A minibinder for a midge DUF3456 protein

The binder covers a surface of the DUF3456 domain-containing protein from Chironomini where methionines and phenylalanines lie among aspartates. Binding effects here come from structure-based prediction rather than from measurement.

Target: MNSLKFLLLVTIINFSLAQPGYEGNENLYIGNVDGKIVKCLVCKETVKEVRDAQAKVDPKKKAEVKAGRFNLDGSLSGQLIEFRKSEQYLTELFEGDEGICKTMDDYAKAKYKSSGKLVVLKMFVDGGMNPLMSEVDFVQDQDLNKSLKHYCLEVLDEFDEVFLEYFMAPALPKDLEDKICNERTKLCKPEYYEEVEVEEEEEVVEKSRFEEEL

Starting binder, with three helices: MRVLTLEEIRRLMDSFRGPGNESELIREMIEYMYLAQQSGMSEEDLEELMEGFDEEYREFRRRR

In silico complex, binder last:
């Protein structure tokens, strides 16, 4: 175990030592990484991660929201809402040490080989390698303070009220990423990213497919 | 940089077993892929490396 781990570390170190001034070698950070575009892409992935986290919470779990109403006997009457839609749950998700921005550690910055456009991809999805990994080239930038987690924290710190508005609502709209990241926050413009064309050949081939995709 | 064997990948993944270490494993794999790409590894070898990571990660998750 230790020798195999050391072999990988030694291999990486040897390649780094073969390149004089590695930390200062601008040629190793190829890729014009525009921070505005990264922030846009992180916003969209953050929306997806919040949606997925909220969906995993038991919808029968309730939270009490004090409405400030007194019953005739003088007791306060609270309203019950789904815990996963409560401000308490969502605020802890946004700000906690084990909050949603920790999920950004699972992502890589890359560019599509076909278009050169920037993309932020999760390396593993559904317990396996993301199939898009073969379609991209990985990129890095020199700004050590510009991690994907850093962008996620900026988005949520700046726009938490926008996120709360949507995630506390009874239902999430279609195109939630666009509504939050393009329309409300204006972090995204369509030219910043390549839309993945969903080939919905919605012929009558799979009638029950609707149930699986929900 | 070279294509890792499945045994080497498994040993790498096993060295990250423990609470809170999975994200560090994923970051190590991403860095390895980046360095392999930058060192000029062929696309065929990069695909083989990715397939090895995929296979061993599926097993790693299954065993927890």
């Amino acid at each position: 175990m230790n020798s195999l781990k050391f072999l990988l570390l030694v291999t990486i170190i040897n390649f780094s030592l073969a390149q004089p001034g590695y930390e200062g070698n601008e040629n190793l950070y190829i890729g014009n990484v525009d921070g505005k575009i990264v922030k846009c892409l992180v916003c969209k992935e953050t929306v997806k991660e919040v949606r997925d986290a909220q969906a995993k919470v038991d919808p029968k779990k309730k939270a009490e929201v004090k409405a400030g109403r007194f019953n005739l006997d003088g007791s306060l009457s609270g309203q019950l809402i789904e815990f996963r839609k409560s401000e308490q749950y969502l605020t802890e998700l946004f700000e906690g040490d084990e909050g949603i921005c920790k999920t950004m550690d699972d992502y890589a910055k890359a560019k599509y080989k076909s278009s050169g456009k920037l993309v932020v991809l999760k390396m593993f999805v559904d317990g396996g390698m993301n199939p898009l990994m073969s379609e991209v080239d990985f990129v890095q930038d020199q700004d050590l303070n510009k991690s994907l987690k850093h962008y996620c924290l900026e988005v949520l710190d700046e726009f938490d009220e926008v996120f709360l508005e949507y995630f506390m609502a009874p239902a999430l709209p279609k195109d939630l990423e666009d509504k939050i990241c393009n329309e409300r926050t204006k972090l995204c413009k369509p030219e910043y990213y390549e839309e993945v064309e969903v080939e919905e050949e919605e012929e009558v081939v799979e009638k029950s497919r609707f149930e699986e995709e929900l | 940089m070279r294509v890792l064997t499945l045994e080497e990948i498994r040993r790498l993944m096993d060295s990250f077993r423990g609470p809170g270490n999975e994200s560090e494993l994923i970051r190590e794999m991403i860095e390895y892929m980046y360095l392999a790409q930058q060192s000029g590894m062929s696309e065929e070898d990069l695909e083989e490396l990715m397939e090895g990571f995929d296979e061993e990660y599926r097993e790693f998750r299954r065993r927890r």

Substitutions are always in the binder, and the partners they touch belong to the target. Each mutant is built on the running best and compared with it.

Problem. Gln37, in helix 2, lies against target Asp137 and hydrogen-bonds to the Phe138 backbone. What does tryptophan in its place do?

Solution. The modelled interaction gets much weaker, and no reliable pose emerges. The bulky ring probably cannot reproduce the amide's hydrogen bond.

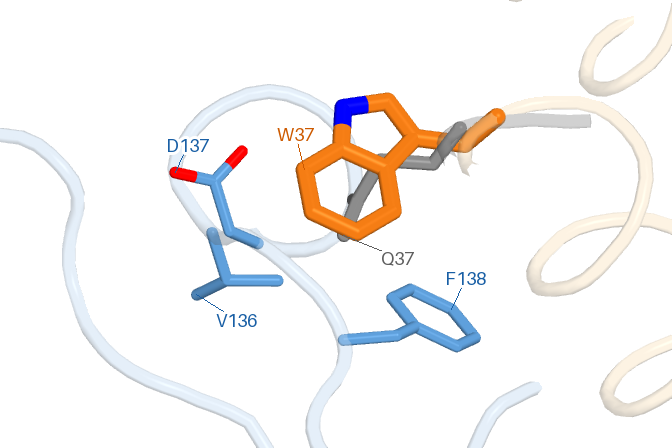
Tryptophan for Gln37, overlaid on the earlier pose near Asp137 and Phe138, with the old side chain gray, the new orange and target residues blue. The close-ups each come from a single predicted structure, whose polar contacts are dashed; the text goes by what most predictions agree on, which may be fewer bonds.

Problem. How does aspartate in place of the same Gln37 fare?

Solution. It is far inferior by the score, again without a dependable pose. Aspartate is shorter, cannot donate a hydrogen bond and may repel target Asp137.

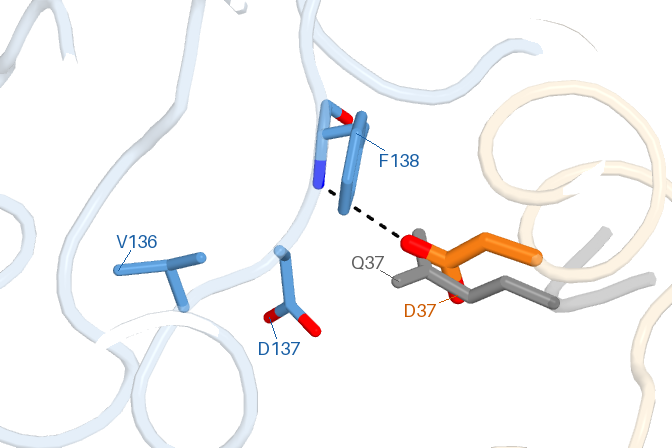
Aspartate for Gln37, with target Asp137 and Phe138.

Problem. Glu8 has no steady partner, Glu31 hydrogen-bonds to target Gln140, and Tyr34 covers Phe138, Val139 and Gln140. What follows from aspartate, lysine and valine in their respective places?

Solution. The combination is computed to be unfavorable, and its placement is uncertain. Losing the broad ring at 34 is a plausible cause, though no substitution is isolated.

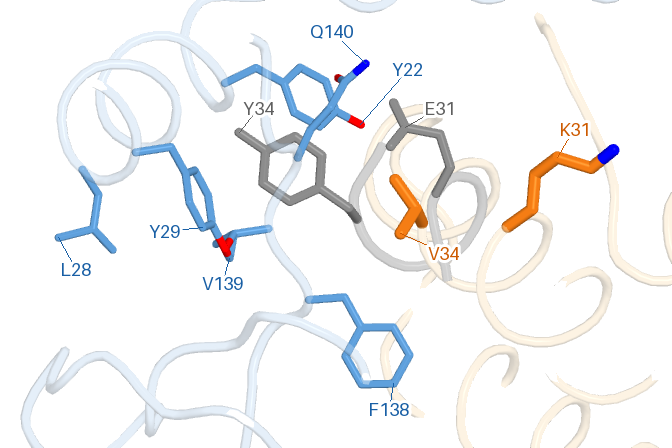
Valine for Tyr34 and lysine for Glu31, with target Phe138, Val139 and Gln140.

Problem. Arg11, in helix 1, makes no lasting target contact. What about tyrosine in its place?

Solution. The modelled interaction gets much weaker, with no trustworthy pose. The contacts offer no explanation.

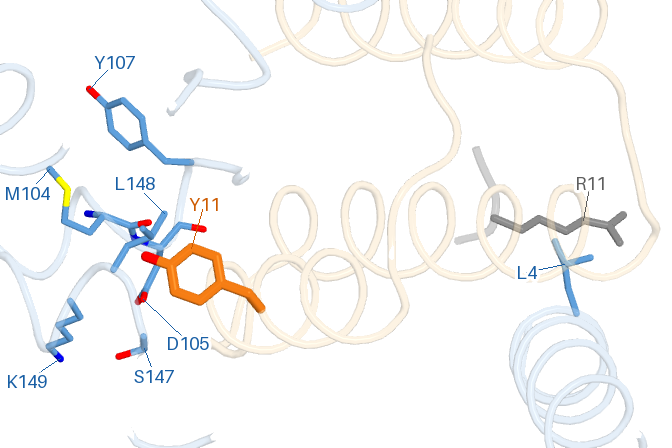
Tyrosine for Arg11, overlaid on the earlier pose, with target Met104, Asp105 and Tyr107.

Problem. Ile26, in helix 2, rests on target Asp106, Met123 and Phe124. What is the effect of leucine in its place?

Solution. It is computed to be highly unfavorable, leaving the pose unresolved. The two are isomers, so shape presumably matters: leucine branches farther from the backbone.

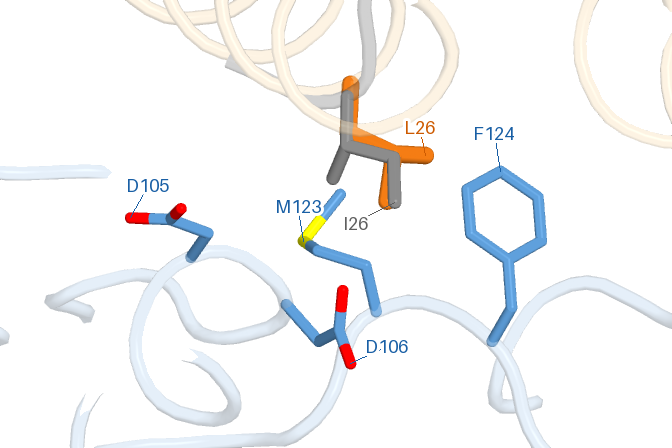
Leucine for Ile26, with target Asp106, Met123 and Phe124.

Problem. Tyr57, in helix 3, leans on target Phe124. What happens with leucine in its place?

Solution. The mutant is far inferior by the score and lacks a convincing pose. Leucine probably cannot match the ring's reach and flat face.

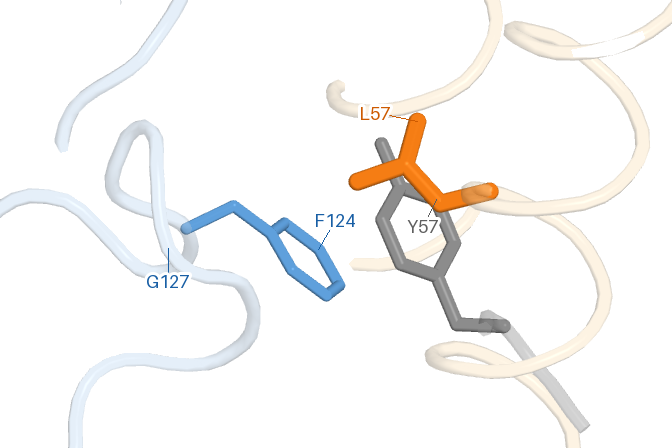
Leucine for Tyr57, with target Phe124 and Gly127.

Problem. Consider aspartate in place of the uninvolved Glu8, serine in place of Ile26 (on target Asp106, Met123 and Phe124), and phenylalanine in place of Tyr34 (on Phe138 through Gln140). What results?

Solution. The modelled interaction gets weaker. In a shifted pose, Phe34 keeps its partners, while Ser26 hydrogen-bonds to Asp106 but leaves Met123 and Phe124. Binder Arg27 also stops packing against Asp105. Lost nonpolar contact may outweigh the new bond.

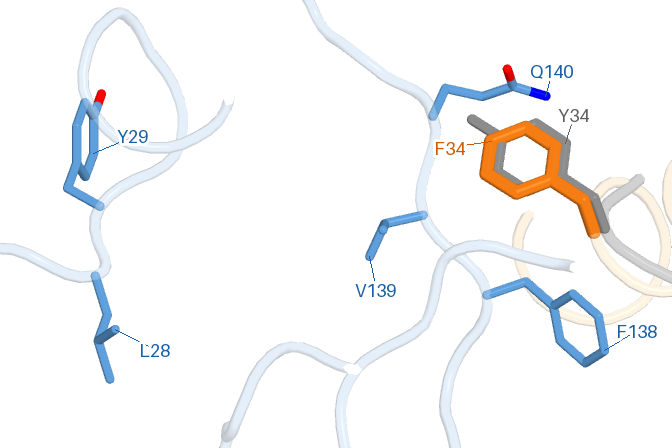
Phenylalanine for Tyr34, with target Phe138, Val139 and Gln140.

Problem. Met50, in helix 3, touches target Met129, Met133 and Ser134. How does arginine in its place compare?

Solution. It is superior by the score, and this mutant becomes the running best. Arg50 keeps all three partners, probably through its long hydrocarbon stem. However, it nears the like-charged Lys113, and the pose shifts so that binder Ile26 leaves Met123. These contacts do not explain the gain.

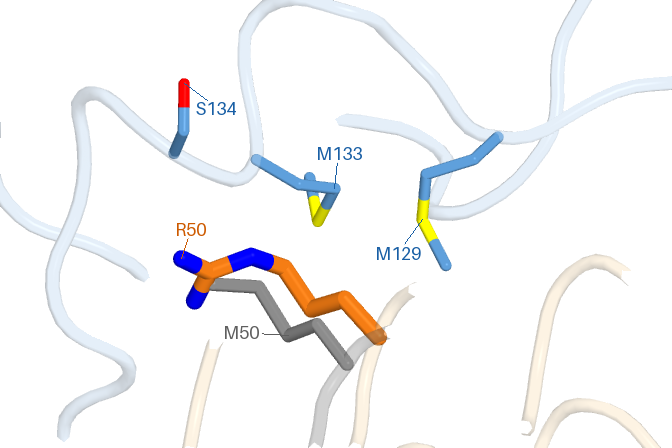
Arginine for Met50, with target Met129, Met133 and Ser134.

Problem. Phe16 has no regular partner, Tyr34 now touches target Phe138 and Val139, and Arg50 lies on the Met129 and Met133 patch. What do tyrosine at 16, phenylalanine at 34 and tyrosine at 50 do together?

Solution. They are computed to be very unfavorable, with no settled pose. A rigid ring may suit position 50 poorly, but the blame cannot be assigned.

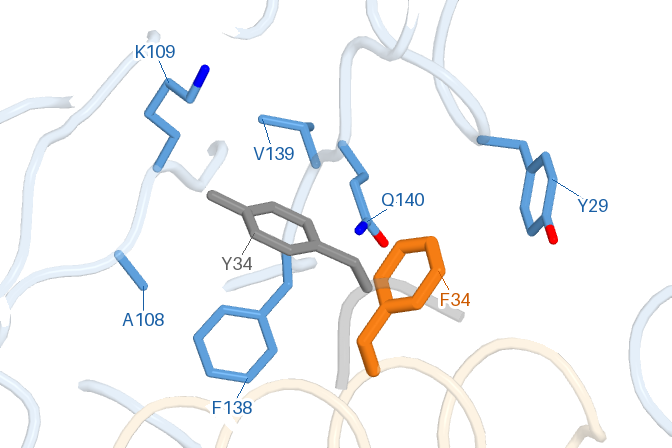
Phenylalanine for Tyr34, with target Ala108, Phe138 and Val139.

Problem. Arg27, in helix 2, forms a salt bridge with target Asp105. What comes of tyrosine in its place, plus phenylalanine in place of Tyr34, which sits on Phe138 and Val139?

Solution. The modelled interaction gets much weaker. The binder moves, Tyr27 only grazes Leu144 and Asn145, and Phe34 meets Phe138 and Gln140. Losing the hold on Asp105 is a likely contributor.

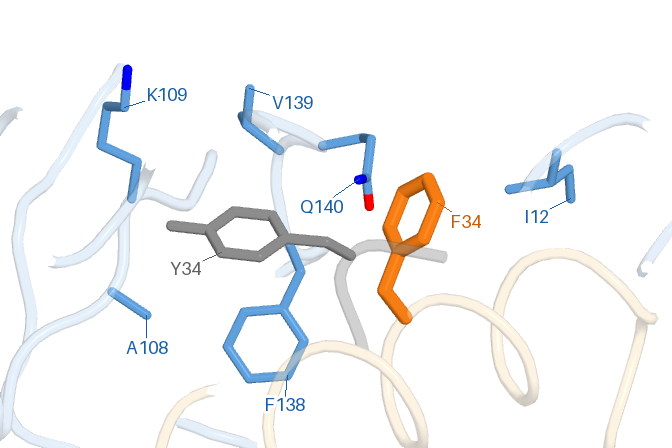
Phenylalanine for Tyr34, with target Phe138, Val139 and Gln140.

Problem. What about glutamine in place of Arg27, the partner of target Asp105, with isoleucine in place of Phe53, which touches Met123 from helix 3?

Solution. The pair is computed to be favorable, and both are carried forward. Gln27 stays against Asp105 and hydrogen-bonds to the backbone there and at Tyr107. Ile53 meets Phe124 and Met129, and binder Tyr57 gains Gly128. Backbone bonds may compensate for the salt bridge, though either substitution could supply the gain.

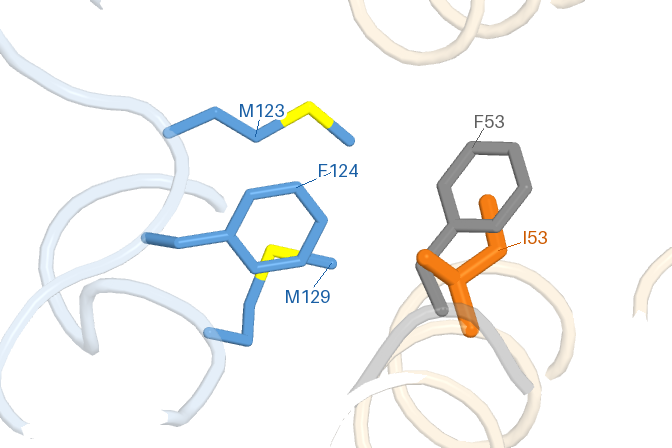
Isoleucine for Phe53, with the old binder overlaid on the new pose beside target Met123, Phe124 and Met129.

Problem. Tyr34 spans target Phe138 through Gln140, and Arg50 touches Met129, Met133 and Ser134. How do phenylalanine at 34 and glutamine at 50 fare?

Solution. This mutant is far inferior by the score. The pose shifts, but Phe34 retains its partners. Gln50 hydrogen-bonds to the Met133 backbone and loses Ser134, so its shorter chain may cover the patch less well.

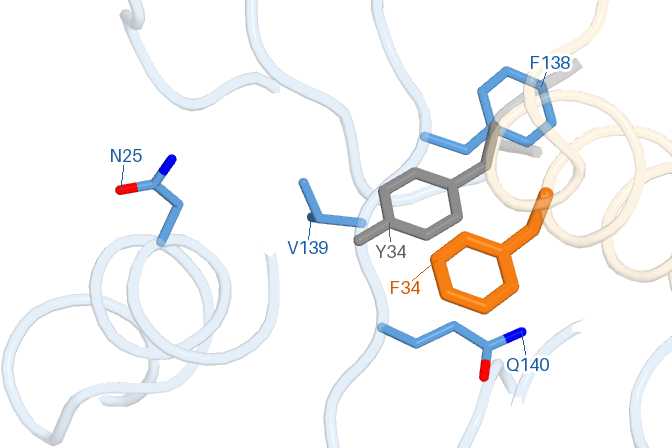
Phenylalanine for Tyr34, with target Asn25, Phe138 and Gln140.

Problem. Ile26 now contacts target Asp106 and Phe124. What does valine in its place do?

Solution. The modelled interaction is essentially unchanged, so the running best stands. Val26 keeps both partners, and binder Phe16 picks up Lys5. Like isoleucine, and unlike leucine, valine branches next to the backbone, which may be what fits here.

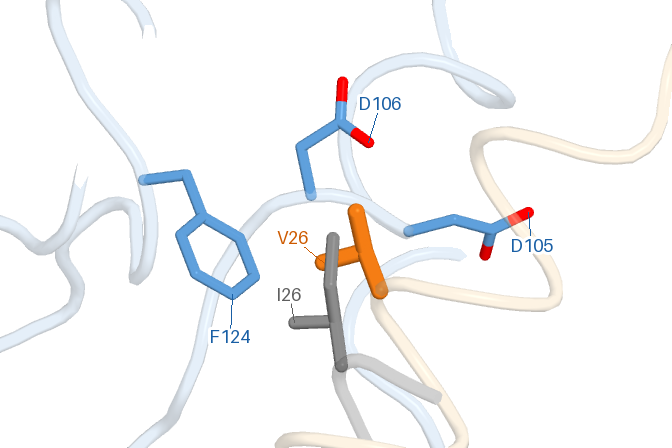
Valine for Ile26, with target Asp105, Asp106 and Phe124.

Problem. Ser23 hydrogen-bonds to target Asp106. What follows from glycine in its place, valine in place of Ile26 (on Asp106 and Phe124), and phenylalanine in place of Tyr34 (on Phe138 through Gln140)?

Solution. The modelled interaction gets stronger, and all three join the running best. Gly23 merely brushes Asp105 and Asp106, while Val26 and Phe34 keep their partners. In the shifted pose, binder Gln38 hydrogen-bonds to the backbone of target Leu28. Trimming three side chains perhaps lets helix 2 settle differently, but none earns individual credit.

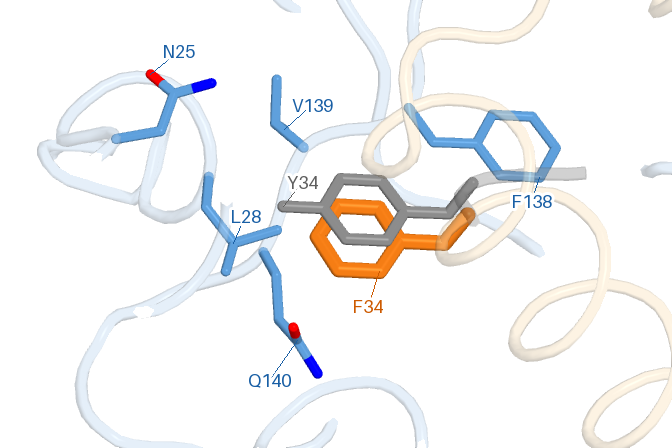
Phenylalanine for Tyr34, with target Leu28, Phe138 and Gln140.

Problem. Arg10, Glu22 and Glu31 have no steady partners in the running best. What do lysine, glutamine and leucine in their respective places do?

Solution. Together they are computed to be highly unfavorable. Only Gln22 reaches the target, skimming Asp106, yet the pose moves and binder Gln38 loses its bond to Leu28. The effect seems indirect, perhaps through removing two negative charges.

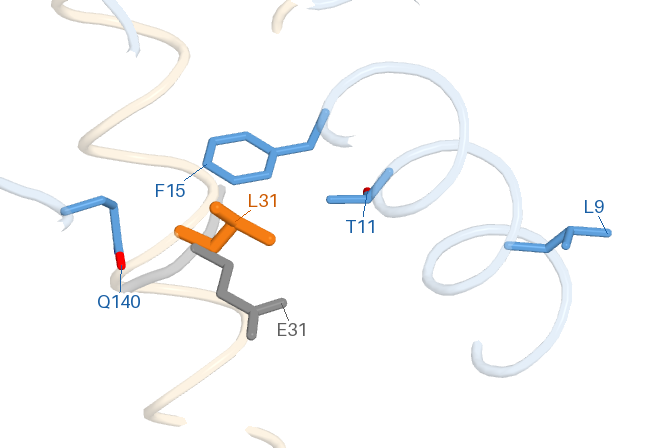
Leucine for Glu31, with target Leu9, Phe15 and Gln140.

Problem. Met29, in helix 2, nestles against target Met123 and Phe124. What is the result of alanine in its place?

Solution. It is inferior by the score. Ala29 touches only Met123, probably being too short for Phe124. The pose shifts, giving helix 1 contacts with target Val10, Ile13 and Asn14 but breaking the bond from binder Gln38 to Leu28.

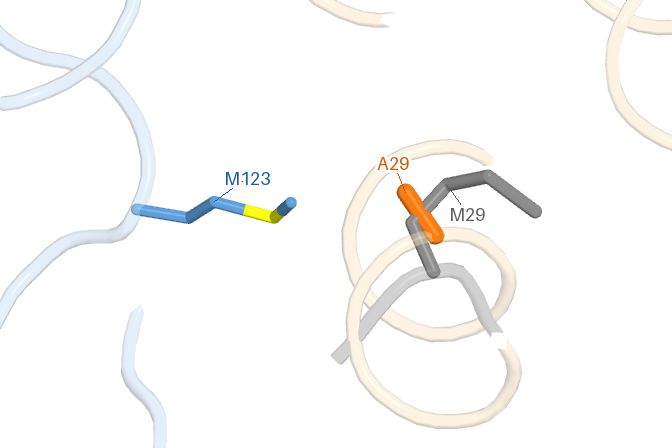
Alanine for Met29, with the old binder overlaid on the new pose beside target Met123.

Problem. What about alanine in place of both Met29, on target Met123 and Phe124, and Ile9, which has no stable partner?

Solution. The modelled interaction gets much weaker. The pose shifts, and the same Phe124 and Leu28 contacts disappear, although Ala9 meets Val10 and binder Met13 and Met41 find Phe6 and Ile13. The larger drop suggests that Ile9 supports the binder's own fold.

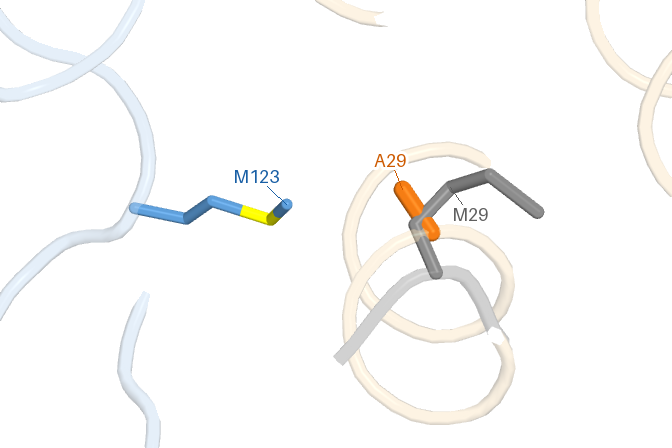
Alanine for Met29, with the old binder overlaid on the new pose next to target Met123.

The overall best carries Gly23, Val26, Gln27, Phe34, Arg50 and Ile53. It is far superior to the start by the score, and its interface is predicted with confidence.

Final binder: MRVLTLEEIRRLMDSFRGPGNEGELVQEMIEYMFLAQQSGMSEEDLEELREGIDEEYREFRRRR

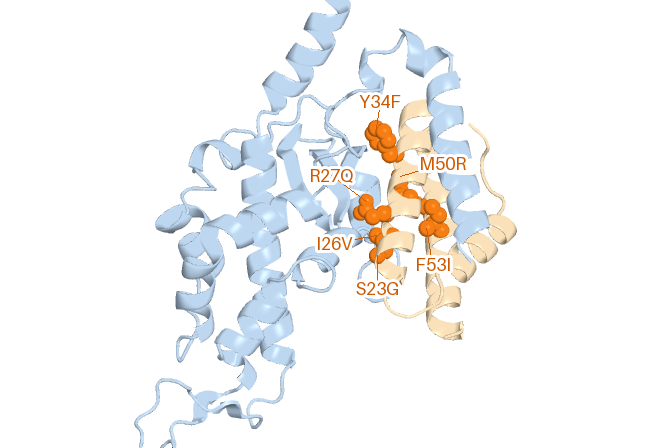
The final complex, with the target pale blue, the binder pale orange and side chains that differ from the start as orange spheres.

The predictions favor a binder that covers target Met123, Phe124, Met129 and Phe138 from helices 2 and 3. That means valine or isoleucine at 26, a long nonpolar chain at 29, isoleucine at 53 and aromatic rings at 34 and 57, with Ile30 and Met33 retained but untested. Around this core they favor glutamines at 27, 37 and 38 that bond to the target's backbone, and a long, flexible arginine at 50. The support for the choices at 27, 34 and 53 comes only from combined substitutions.

They disfavor tryptophan or aspartate at 37, leucine at 26 or 57 and alanine at 29. Mutants with serine at 26, tyrosine at 27, or tyrosine or glutamine at 50 also lose ground, though always alongside other substitutions. Even positions without steady target contact, such as Arg11, can be costly to change in the models.